The starting design is an 89-residue minibinder that rests three helices against a nucleotidyltransferase domain-containing protein from Halorhodospira.

Target: MAETPAKPQHNSNYQRLRTQRAQAARDRVLPLAHEALGRLQKLGVEARVTGSLARGTFHERSDVDFLIIRLPDEELRYRLERVIEETMDGIPFDVVYLDEVSHPELRRRFLEAARDRSNLA

Starting binder: SEERKLRRIIKLIIDYVEGAPDEENEEMRDILFDPEFMEEMVELLSGADPEILKEFMEEVKNNPDLSPKGKEVLLNFLKEIYKEYKERQ

Computed backbone of the complex, before any changes:
């Protein structure tokens, strides 16, 4: 007489392991993202983090997504991306400039999904 | 470059749809198919390698974090960009 397949318990253990790995990835990345946002602020660049890190669903294969809301000088684009790259220590990241998103409703939704330095936890 | 801009915008849209409930993804459909926005995406693709859309379609198909509704919305969006791009050829 066969017991209930172990699949439900295997799925539960699998989910627990994935949760642990995702938390470890988040714990590693959060301080780096905080530092990156702080360095951007010192350059006069207004930026937030969006994507899975902002949502709380970050995992070991995730990219960190930076949303650039405002910058004092267009010439800073190269420099700000270099600052992020140097800070993120090999962790994949993307940079999106809000002024490159023309659709007003998309701009609003992306802003609402993003977290500034003080709200990124 | 136009290709970098296109990649960045599509990635952010995919990420947004990953995090959104299906009701919001239905609303996102209307935004993504706005004719002016679609025209902008087609213009960006014209300055890029059109194979980039195939890369994103595969990414969407294989993305375990997207709901079936989210995949449908995104795939239809990417297919429409390509269709309108081809119509200009």
């Amino acid at each position: 007489m066969a017991e209930t397949p172990a699949k439900p318990q295997h799925n539960s253990n699998y989910q627990r392991l994935r949760t642990q790995r995702a938390q470890a990835a988040r714990d590693r990345v959060l301080p780096l993202a905080h530092e990156a946002l702080g360095r951007l602020q010192k350059l006069g660049v207004e930026a937030r983090v969006t994507g899975s890190l902002a949502r709380g669903t970050f995992h070991e294969r995730s990219d960190v997504d930076f949303l650039i809301i405002r910058l004092p000088d267009e010439e800073l684009r190269y420099r700000l991306e270099r600052v992020i790259e140097e800070t993120m220590d090999g962790i994949p990241f993307d940079v999106v400039y809000l002024d490159e998103v023309s659709h007003p409703e998309l701009r609003r939704r992306f802003l609402e999904a993003a977290r500034d330095r003080s709200n990124l936890a | 470059s136009e290709e970098r801009k296109l990649r960045r915008i599509i990635k952010l849209i995919i990420d947004y749809v990953e995090g959104a409930p299906d009701e919001e993804n239905e609303e996102m459909r209307d935004i993504l198919f706005d004719p002016e926005f679609m025209e902008e995406m087609v213009e960006l693709l014209s300055g890029a390698d059109p194979e980039i859309l195939k890369e994103f379609m595969e990414e969407v198909k294989n993305n375990p974090d997207l709901s079936p509704k989210g995949k449908e919305v995104l795939l239809n969006f990417l297919k429409e960009i390509y269709k309108e791009y081809k119509e200009r050829q």

The binder's first helix makes several salt bridges: Arg4 and Arg8 to target Glu81, Lys11 to target Asp94, and Asp15 and Glu18 to target Arg55. Binder Tyr16, Met28, Ile31 and Phe37 cover a patch formed by the target's His103, Leu106, Arg109 and Phe110.

All structures and effects of swaps here are computed, not measured. Each variant makes two swaps in the best binder so far, the template, and is compared with it. Only a predicted improvement is carried forward.

## Ile13Leu and Phe37Gln

Is binding lost with Ile13Leu and Phe37Gln?

Prediction: Yes, it declines sharply.

Binder Phe37 lies against target His103 and Leu106, while Ile13 only grazes the target. The variant has no reliable pose, so lost hydrophobic packing is only a plausible explanation.

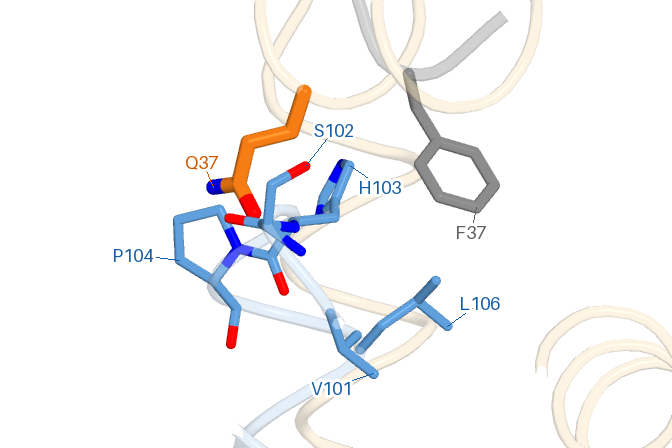
Phe37Gln laid onto the earlier pose, with the old side chain gray, the new one orange, and target residues including His103 and Leu106 blue. The close-ups each come from a single predicted structure, whose polar contacts are dashed; the text goes by what most predictions agree on, which may be fewer bonds.

## Lys5His and Ile31Asn

Up, down, or flat: binding after Lys5His and Ile31Asn?

Prediction: Down.

The new His5 adds a hydrogen bond to target Glu100's backbone, and Asn31 trades packing against target Arg109 for a hydrogen bond. Those bonds may not repay the loss of isoleucine's nonpolar surface.

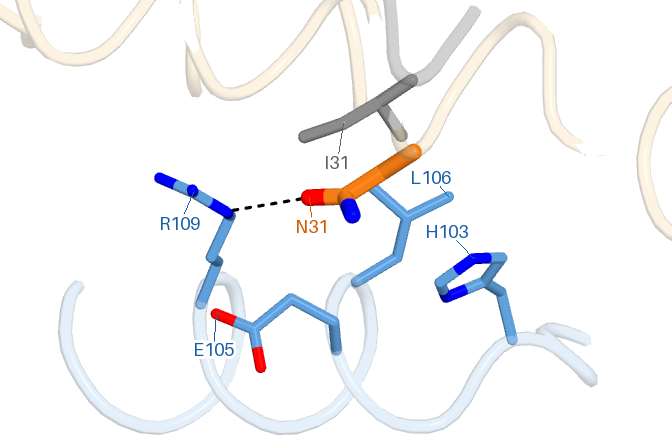
Ile31Asn beside target His103, Glu105, Leu106 and Arg109.

## Leu12Met and Gly19Glu

Weaker or stronger: the binder with Leu12Met and Gly19Glu?

Prediction: Weaker.

Both reach further, Met12 to target Thr50 and Leu67, and Glu19 to target Ser52 and Thr57. But binder Asp15 loses its packing against target Gly51 and a backbone hydrogen bond, suggesting that the added bulk disturbs it.

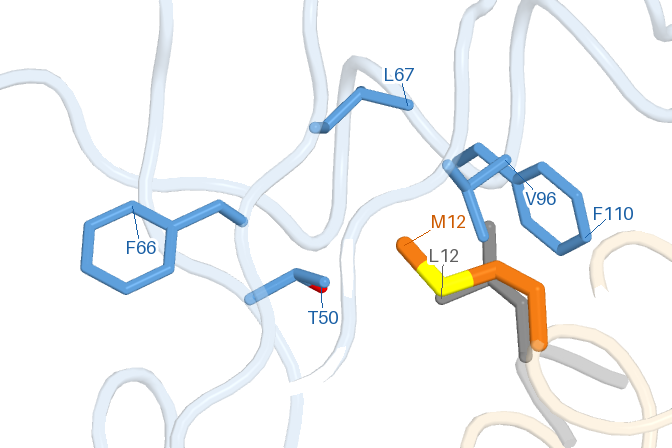
Leu12Met among target Thr50, Leu67, Val96 and Phe110.

## Asp15Glu and Asp34Leu

Do Asp15Glu and Asp34Leu cost binding?

Prediction: Yes, it declines.

Binder position 34 touches target His103 either way. Glu15 keeps aspartate's charge but loses the salt bridge to target Arg55 and hydrogen bonds to the target backbone at Gly51 and Ser52. It may simply be too long.

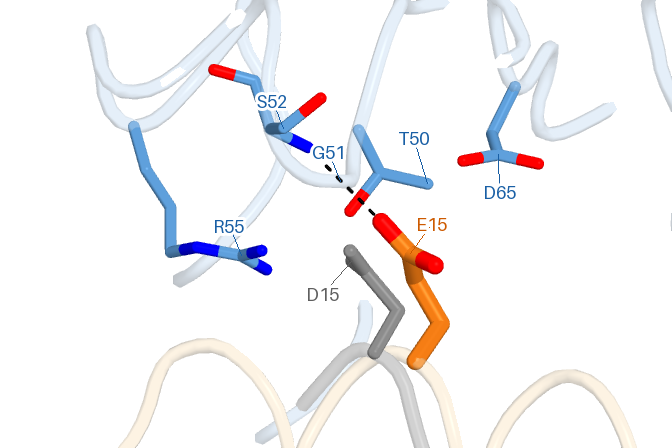
Asp15Glu near target Gly51, Ser52 and Arg55.

## Tyr16Met and Glu27Gln

Does binding rise, fall or hold after Tyr16Met and Glu27Gln?

Prediction: It falls.

Met16 gives up tyrosine's hydrogen bond to target Arg109 and its contact with target Ala113. Neutral Gln27 reduces a salt bridge with that arginine to a hydrogen bond. Either swap could be responsible.

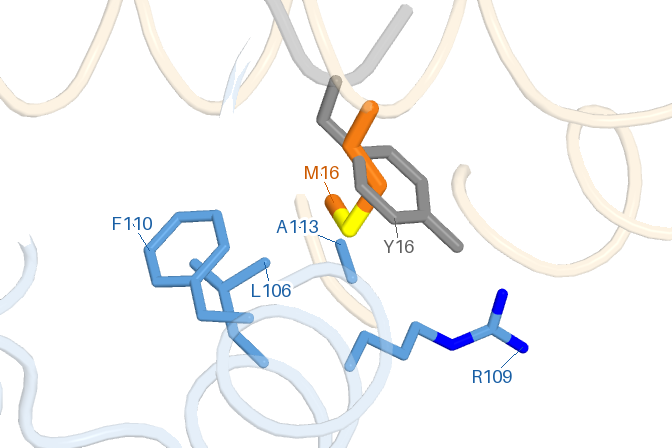
Tyr16Met with target Leu106, Arg109, Phe110 and Ala113.

## Ile13Val and Glu27Asp

Weaker or stronger with Ile13Val and Glu27Asp?

Prediction: Neither.

Binder position 13 remains peripheral. The shorter Asp27 loses the salt bridge to target Arg109, which suggests that bridge is dispensable, though a new one between binder Arg8 and target Glu100 may compensate.

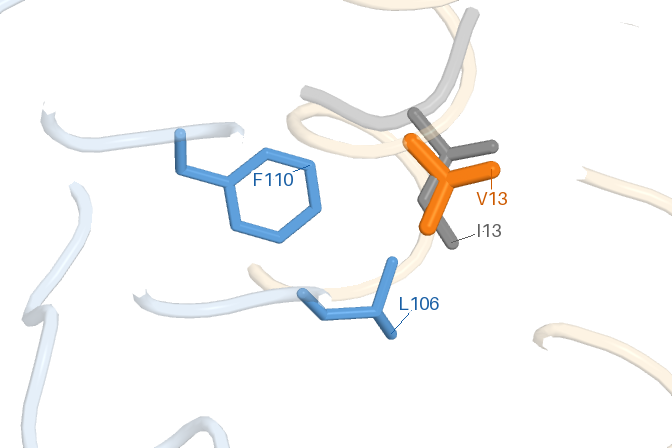
Ile13Val near target Leu106 and Phe110.

## Glu40Gln and Asp65Glu

Is binding lost with Glu40Gln and Asp65Glu?

Prediction: No, it's gained, and this variant becomes the template.

Gln40 keeps the hydrogen bond to target Ser102 and adds others to the target backbone at Glu100 and Ser102. An amide can donate hydrogen bonds where a carboxylate cannot, which may explain the gain. Binder position 65 loses its faint contact with target His59, but its contribution isn't separated.

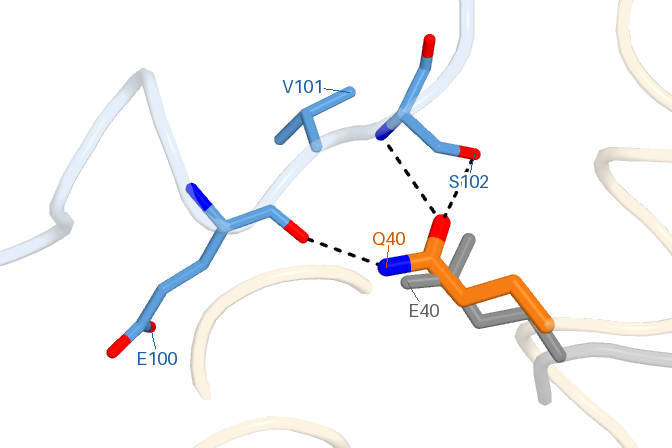
Glu40Gln beside target Glu100, Val101 and Ser102.

## Arg8Ala and Glu24Asp

Up, down, or flat after Arg8Ala and Glu24Asp?

Prediction: Flat.

Alanine drops Arg8's salt bridges to target Glu81 and Glu100, but also its unfavorable closeness to target Arg77. New bridges, from binder Asp24 to target Arg109 and binder Arg4 to target Glu100, may help balance the loss.

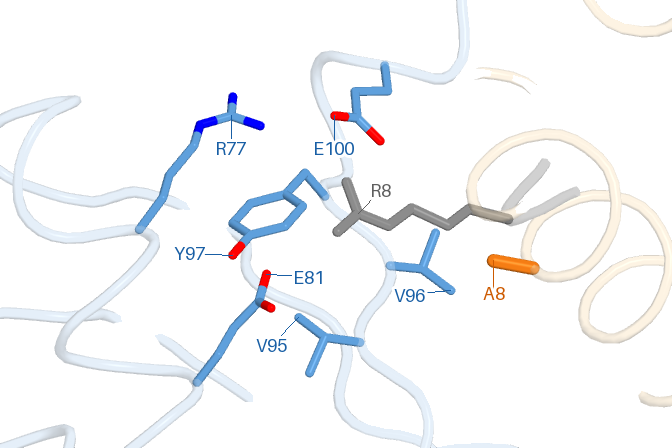
Arg8Ala with target Arg77, Glu81, Val96 and Glu100.

## Leu12Ile and Glu18Asp

Do Leu12Ile and Glu18Asp weaken or strengthen binding?

Prediction: Neither.

Ile12 keeps leucine's contacts with target Val96 and Phe110 and adds target Thr50. Asp18 loses the salt bridge to target Arg55, and binder Lys11 loses its own to target Asp94. Neither bridge appears essential here.

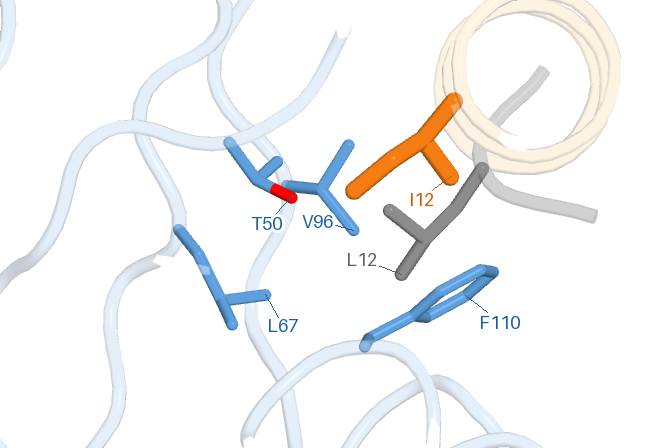
Leu12Ile among target Thr50, Val96 and Phe110.

## Tyr16Leu and Glu39Asp

Does binding suffer with Tyr16Leu and Glu39Asp?

Prediction: No, it's preserved.

Leu16 still nestles against target Arg109 and Phe110, so tyrosine's hydrogen bond and its reach to target Ala113 seem optional. Binder position 39 makes no lasting contact either way. The template stays unchanged.

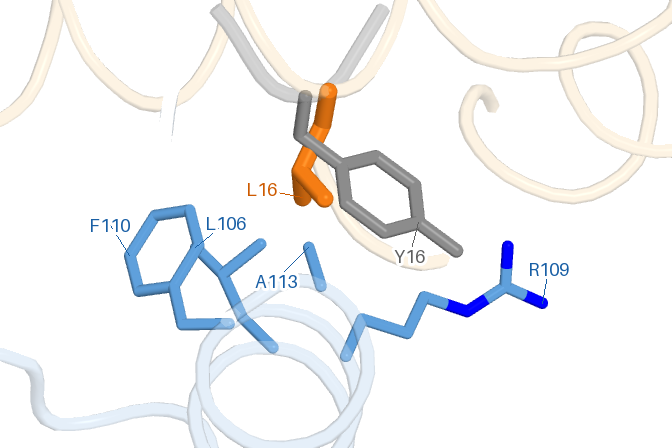
Tyr16Leu beside target Arg109, Phe110 and Ala113.

## Arg8Tyr and Lys11His

Up, down, or flat: binding after Arg8Tyr and Lys11His?

Prediction: Down.

Tyr8 hydrogen-bonds to target Glu100 in place of arginine's salt bridges, and His11 lets go of target Asp94. Removing both positive charges from beside this acidic surface may be too much.

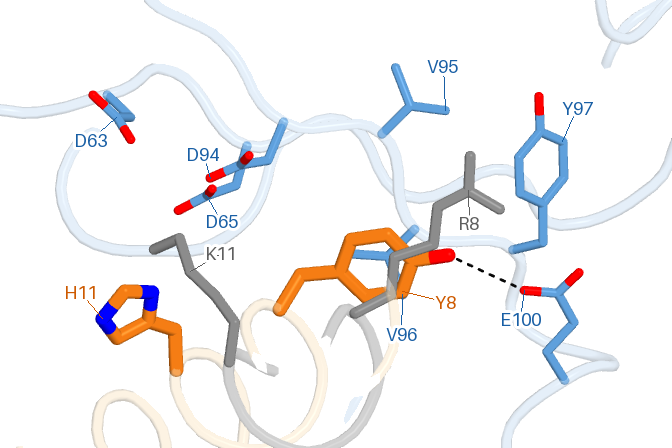
Arg8Tyr and Lys11His near target Asp94, Val96 and Glu100.

## Arg8Ile and Phe37Tyr

Weaker or stronger: the binder with Arg8Ile and Phe37Tyr?

Prediction: Weaker.

Of arginine's partners, Ile8 retains only target Val96. Tyr37 packs much as phenylalanine did, but binder Gln40 loses its bonds to the target backbone. Since alanine is tolerated at position 8, the added hydroxyl is a reasonable suspect.

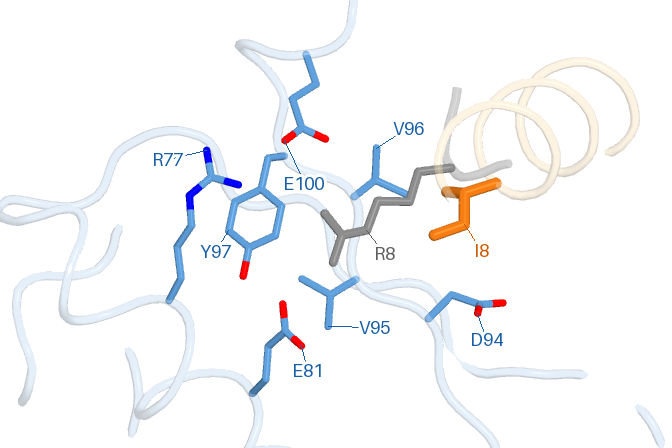
Arg8Ile with target Glu81, Val96 and Glu100.

## Tyr16Phe and Phe37Ile

Is binding lost with Tyr16Phe and Phe37Ile?

Prediction: Yes, it drops steeply.

Phe16 loses the hydrogen bond to target Arg109, as the tolerated leucine did. That points toward Ile37, although it still touches target His103 and Leu106. Binder Ile31 slips off that histidine, but the contacts hardly explain so large a fall.

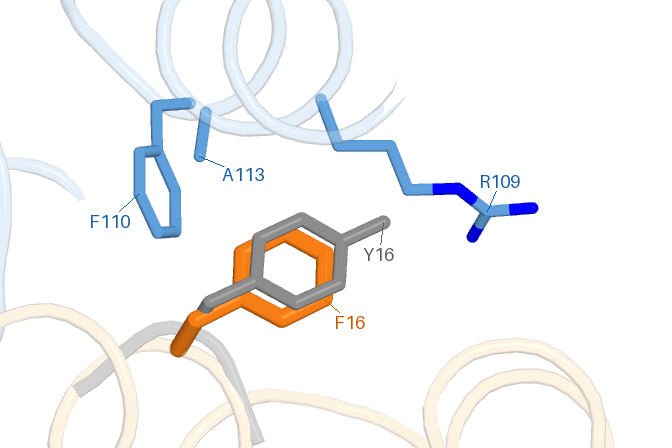
Tyr16Phe beside target Arg109, Phe110 and Ala113.

## Arg8Met and Ile31Thr

Does binding rise, fall or hold after Arg8Met and Ile31Thr?

Prediction: It falls a long way.

Met8 lacks arginine's polar contacts. The smaller Thr31 no longer reaches target Arg109, which also loses its bridge to binder Glu27. As with asparagine, a polar residue at position 31 may cover this patch poorly.

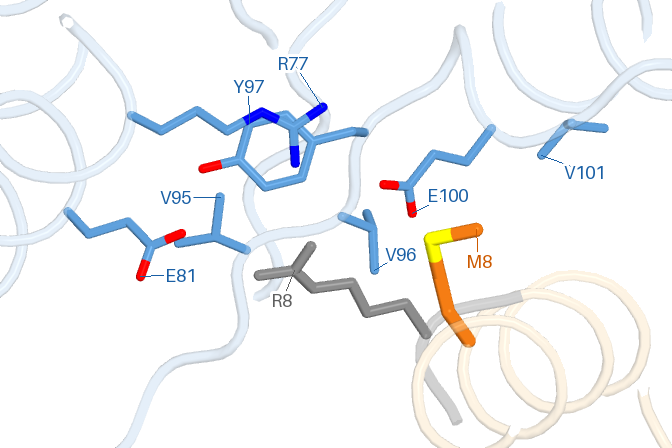
Arg8Met near target Glu81, Val96 and Glu100.

## Lys5Leu and Glu24Val

Weaker or stronger with Lys5Leu and Glu24Val?

Prediction: Neither.

Leu5 leans on target Glu100 as lysine did, and Val24, like glutamate, only brushes target Arg109. The original charges seem to contribute little.

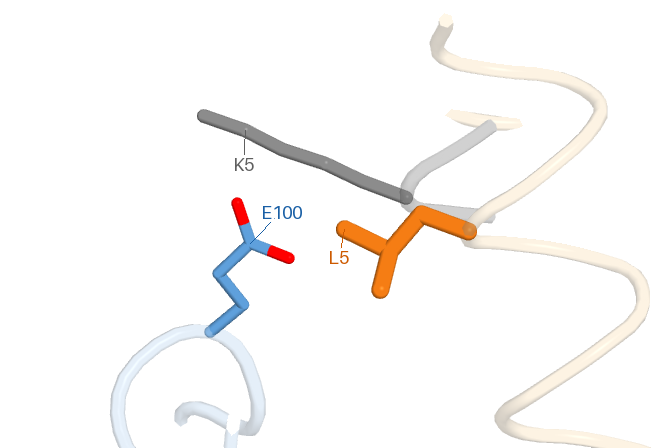
Lys5Leu beside target Glu100.

## Lys11Tyr and Met28Phe

Do Lys11Tyr and Met28Phe cost binding?

Prediction: Yes, a great deal.

Tyr11 loses both packing and the salt bridge with target Asp94. Phe28 keeps target Leu106 and adds target Arg109. That bridge has gone before without harm, so the bulky rings may fit poorly, though the contacts don't establish this.

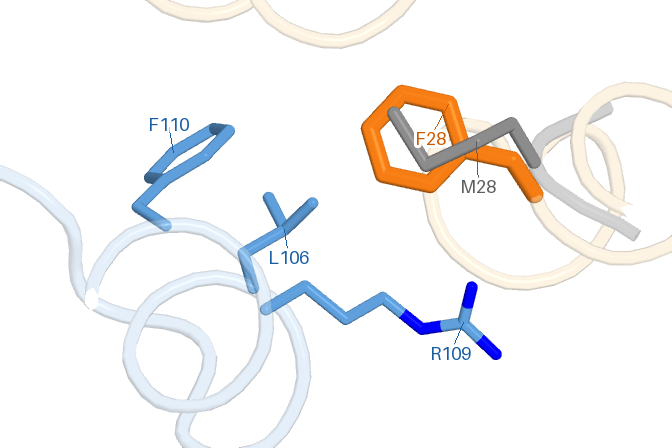
Met28Phe with target Leu106, Arg109 and Phe110.

## Arg8Glu and Gly19Ser

Up, down, or flat after Arg8Glu and Gly19Ser?

Prediction: Far down.

Ser19 gains a hydrogen bond to target Arg55, but Glu8 loses arginine's bridges and scarcely meets the target. Binder Lys11 loses its bridge too. Repulsion from target Glu81, Asp94 and Glu100 is a likely cause.

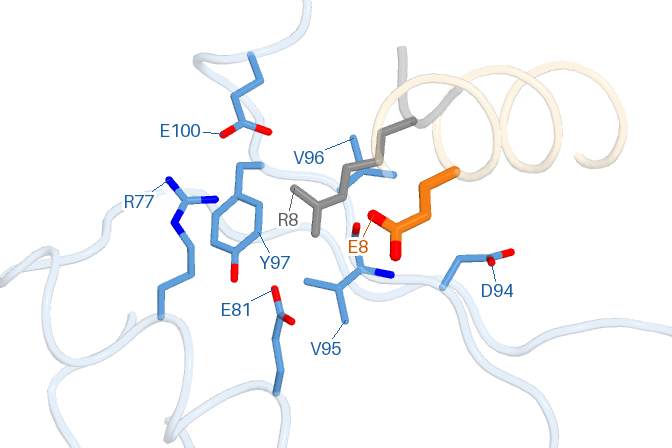
Arg8Glu near target Glu81, Asp94 and Glu100.

## Leu12Gly and Tyr16Leu

Weaker or stronger: the binder with Leu12Gly and Tyr16Leu?

Prediction: Stronger, and both swaps enter the template.

Gly12 nearly abandons target Val96 and Phe110, while Leu16 stays against target Arg109 and Phe110. Binder Ile9 now meets target Glu100, and binder Glu24 and Met28 engage target Arg109. Tyr16Leu changed little in its earlier pairing, which implicates glycine or the combination. Perhaps less bulk lets the helices settle differently.

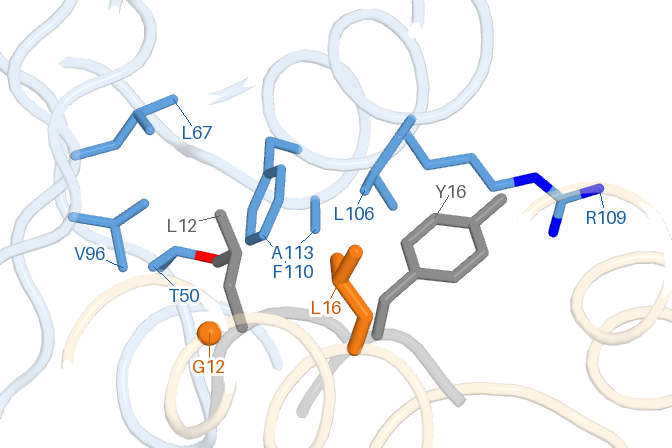
Leu12Gly and Tyr16Leu with target Val96, Arg109 and Phe110.

## What this target wants

The best design by predicted binding carries Leu12Gly, Tyr16Leu, Glu40Gln and Asp65Glu, and its interface is modelled with confidence.

Final binder: SEERKLRRIIKGIIDLVEGAPDEENEEMRDILFDPEFMEQMVELLSGADPEILKEFMEEVKNNPELSPKGKEVLLNFLKEIYKEYKERQ

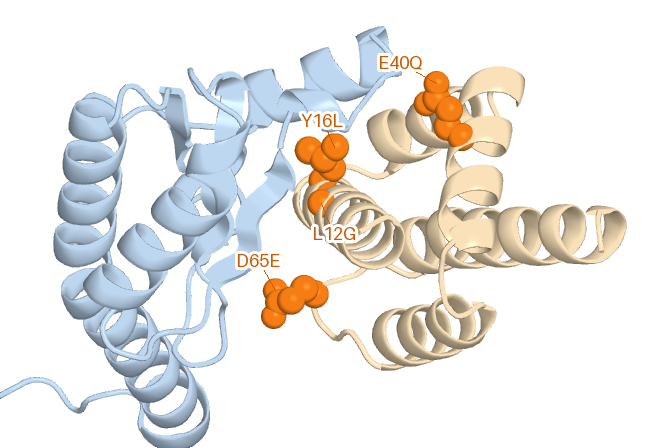
The final complex, with the target pale blue, the binder pale orange, and side chains changed from the start as orange spheres.

Because the swaps come in pairs, lessons about single positions are inferences. The predictions most consistently favor hydrophobic cover around the target's His103, Leu106 and Arg109, supplied by binder Ile31 and Phe37 alongside Met28. Every variant replacing one of these fares worse, even with a change as modest as Phe37Tyr.

They also favor well-placed polar groups on the binder: a short Asp15 by target Gly51 and Arg55, and a neutral Gln40 by target Ser102. Leucine suffices at binder position 16 and does best alongside Gly12, so larger side chains are not automatically better.

On the binder's first helix, the predictions favor keeping Lys11 and Gly19, with arginine or alanine at position 8. They argue against an acidic residue at 8, a longer one at 15, a polar one at 31, and giving up Phe37.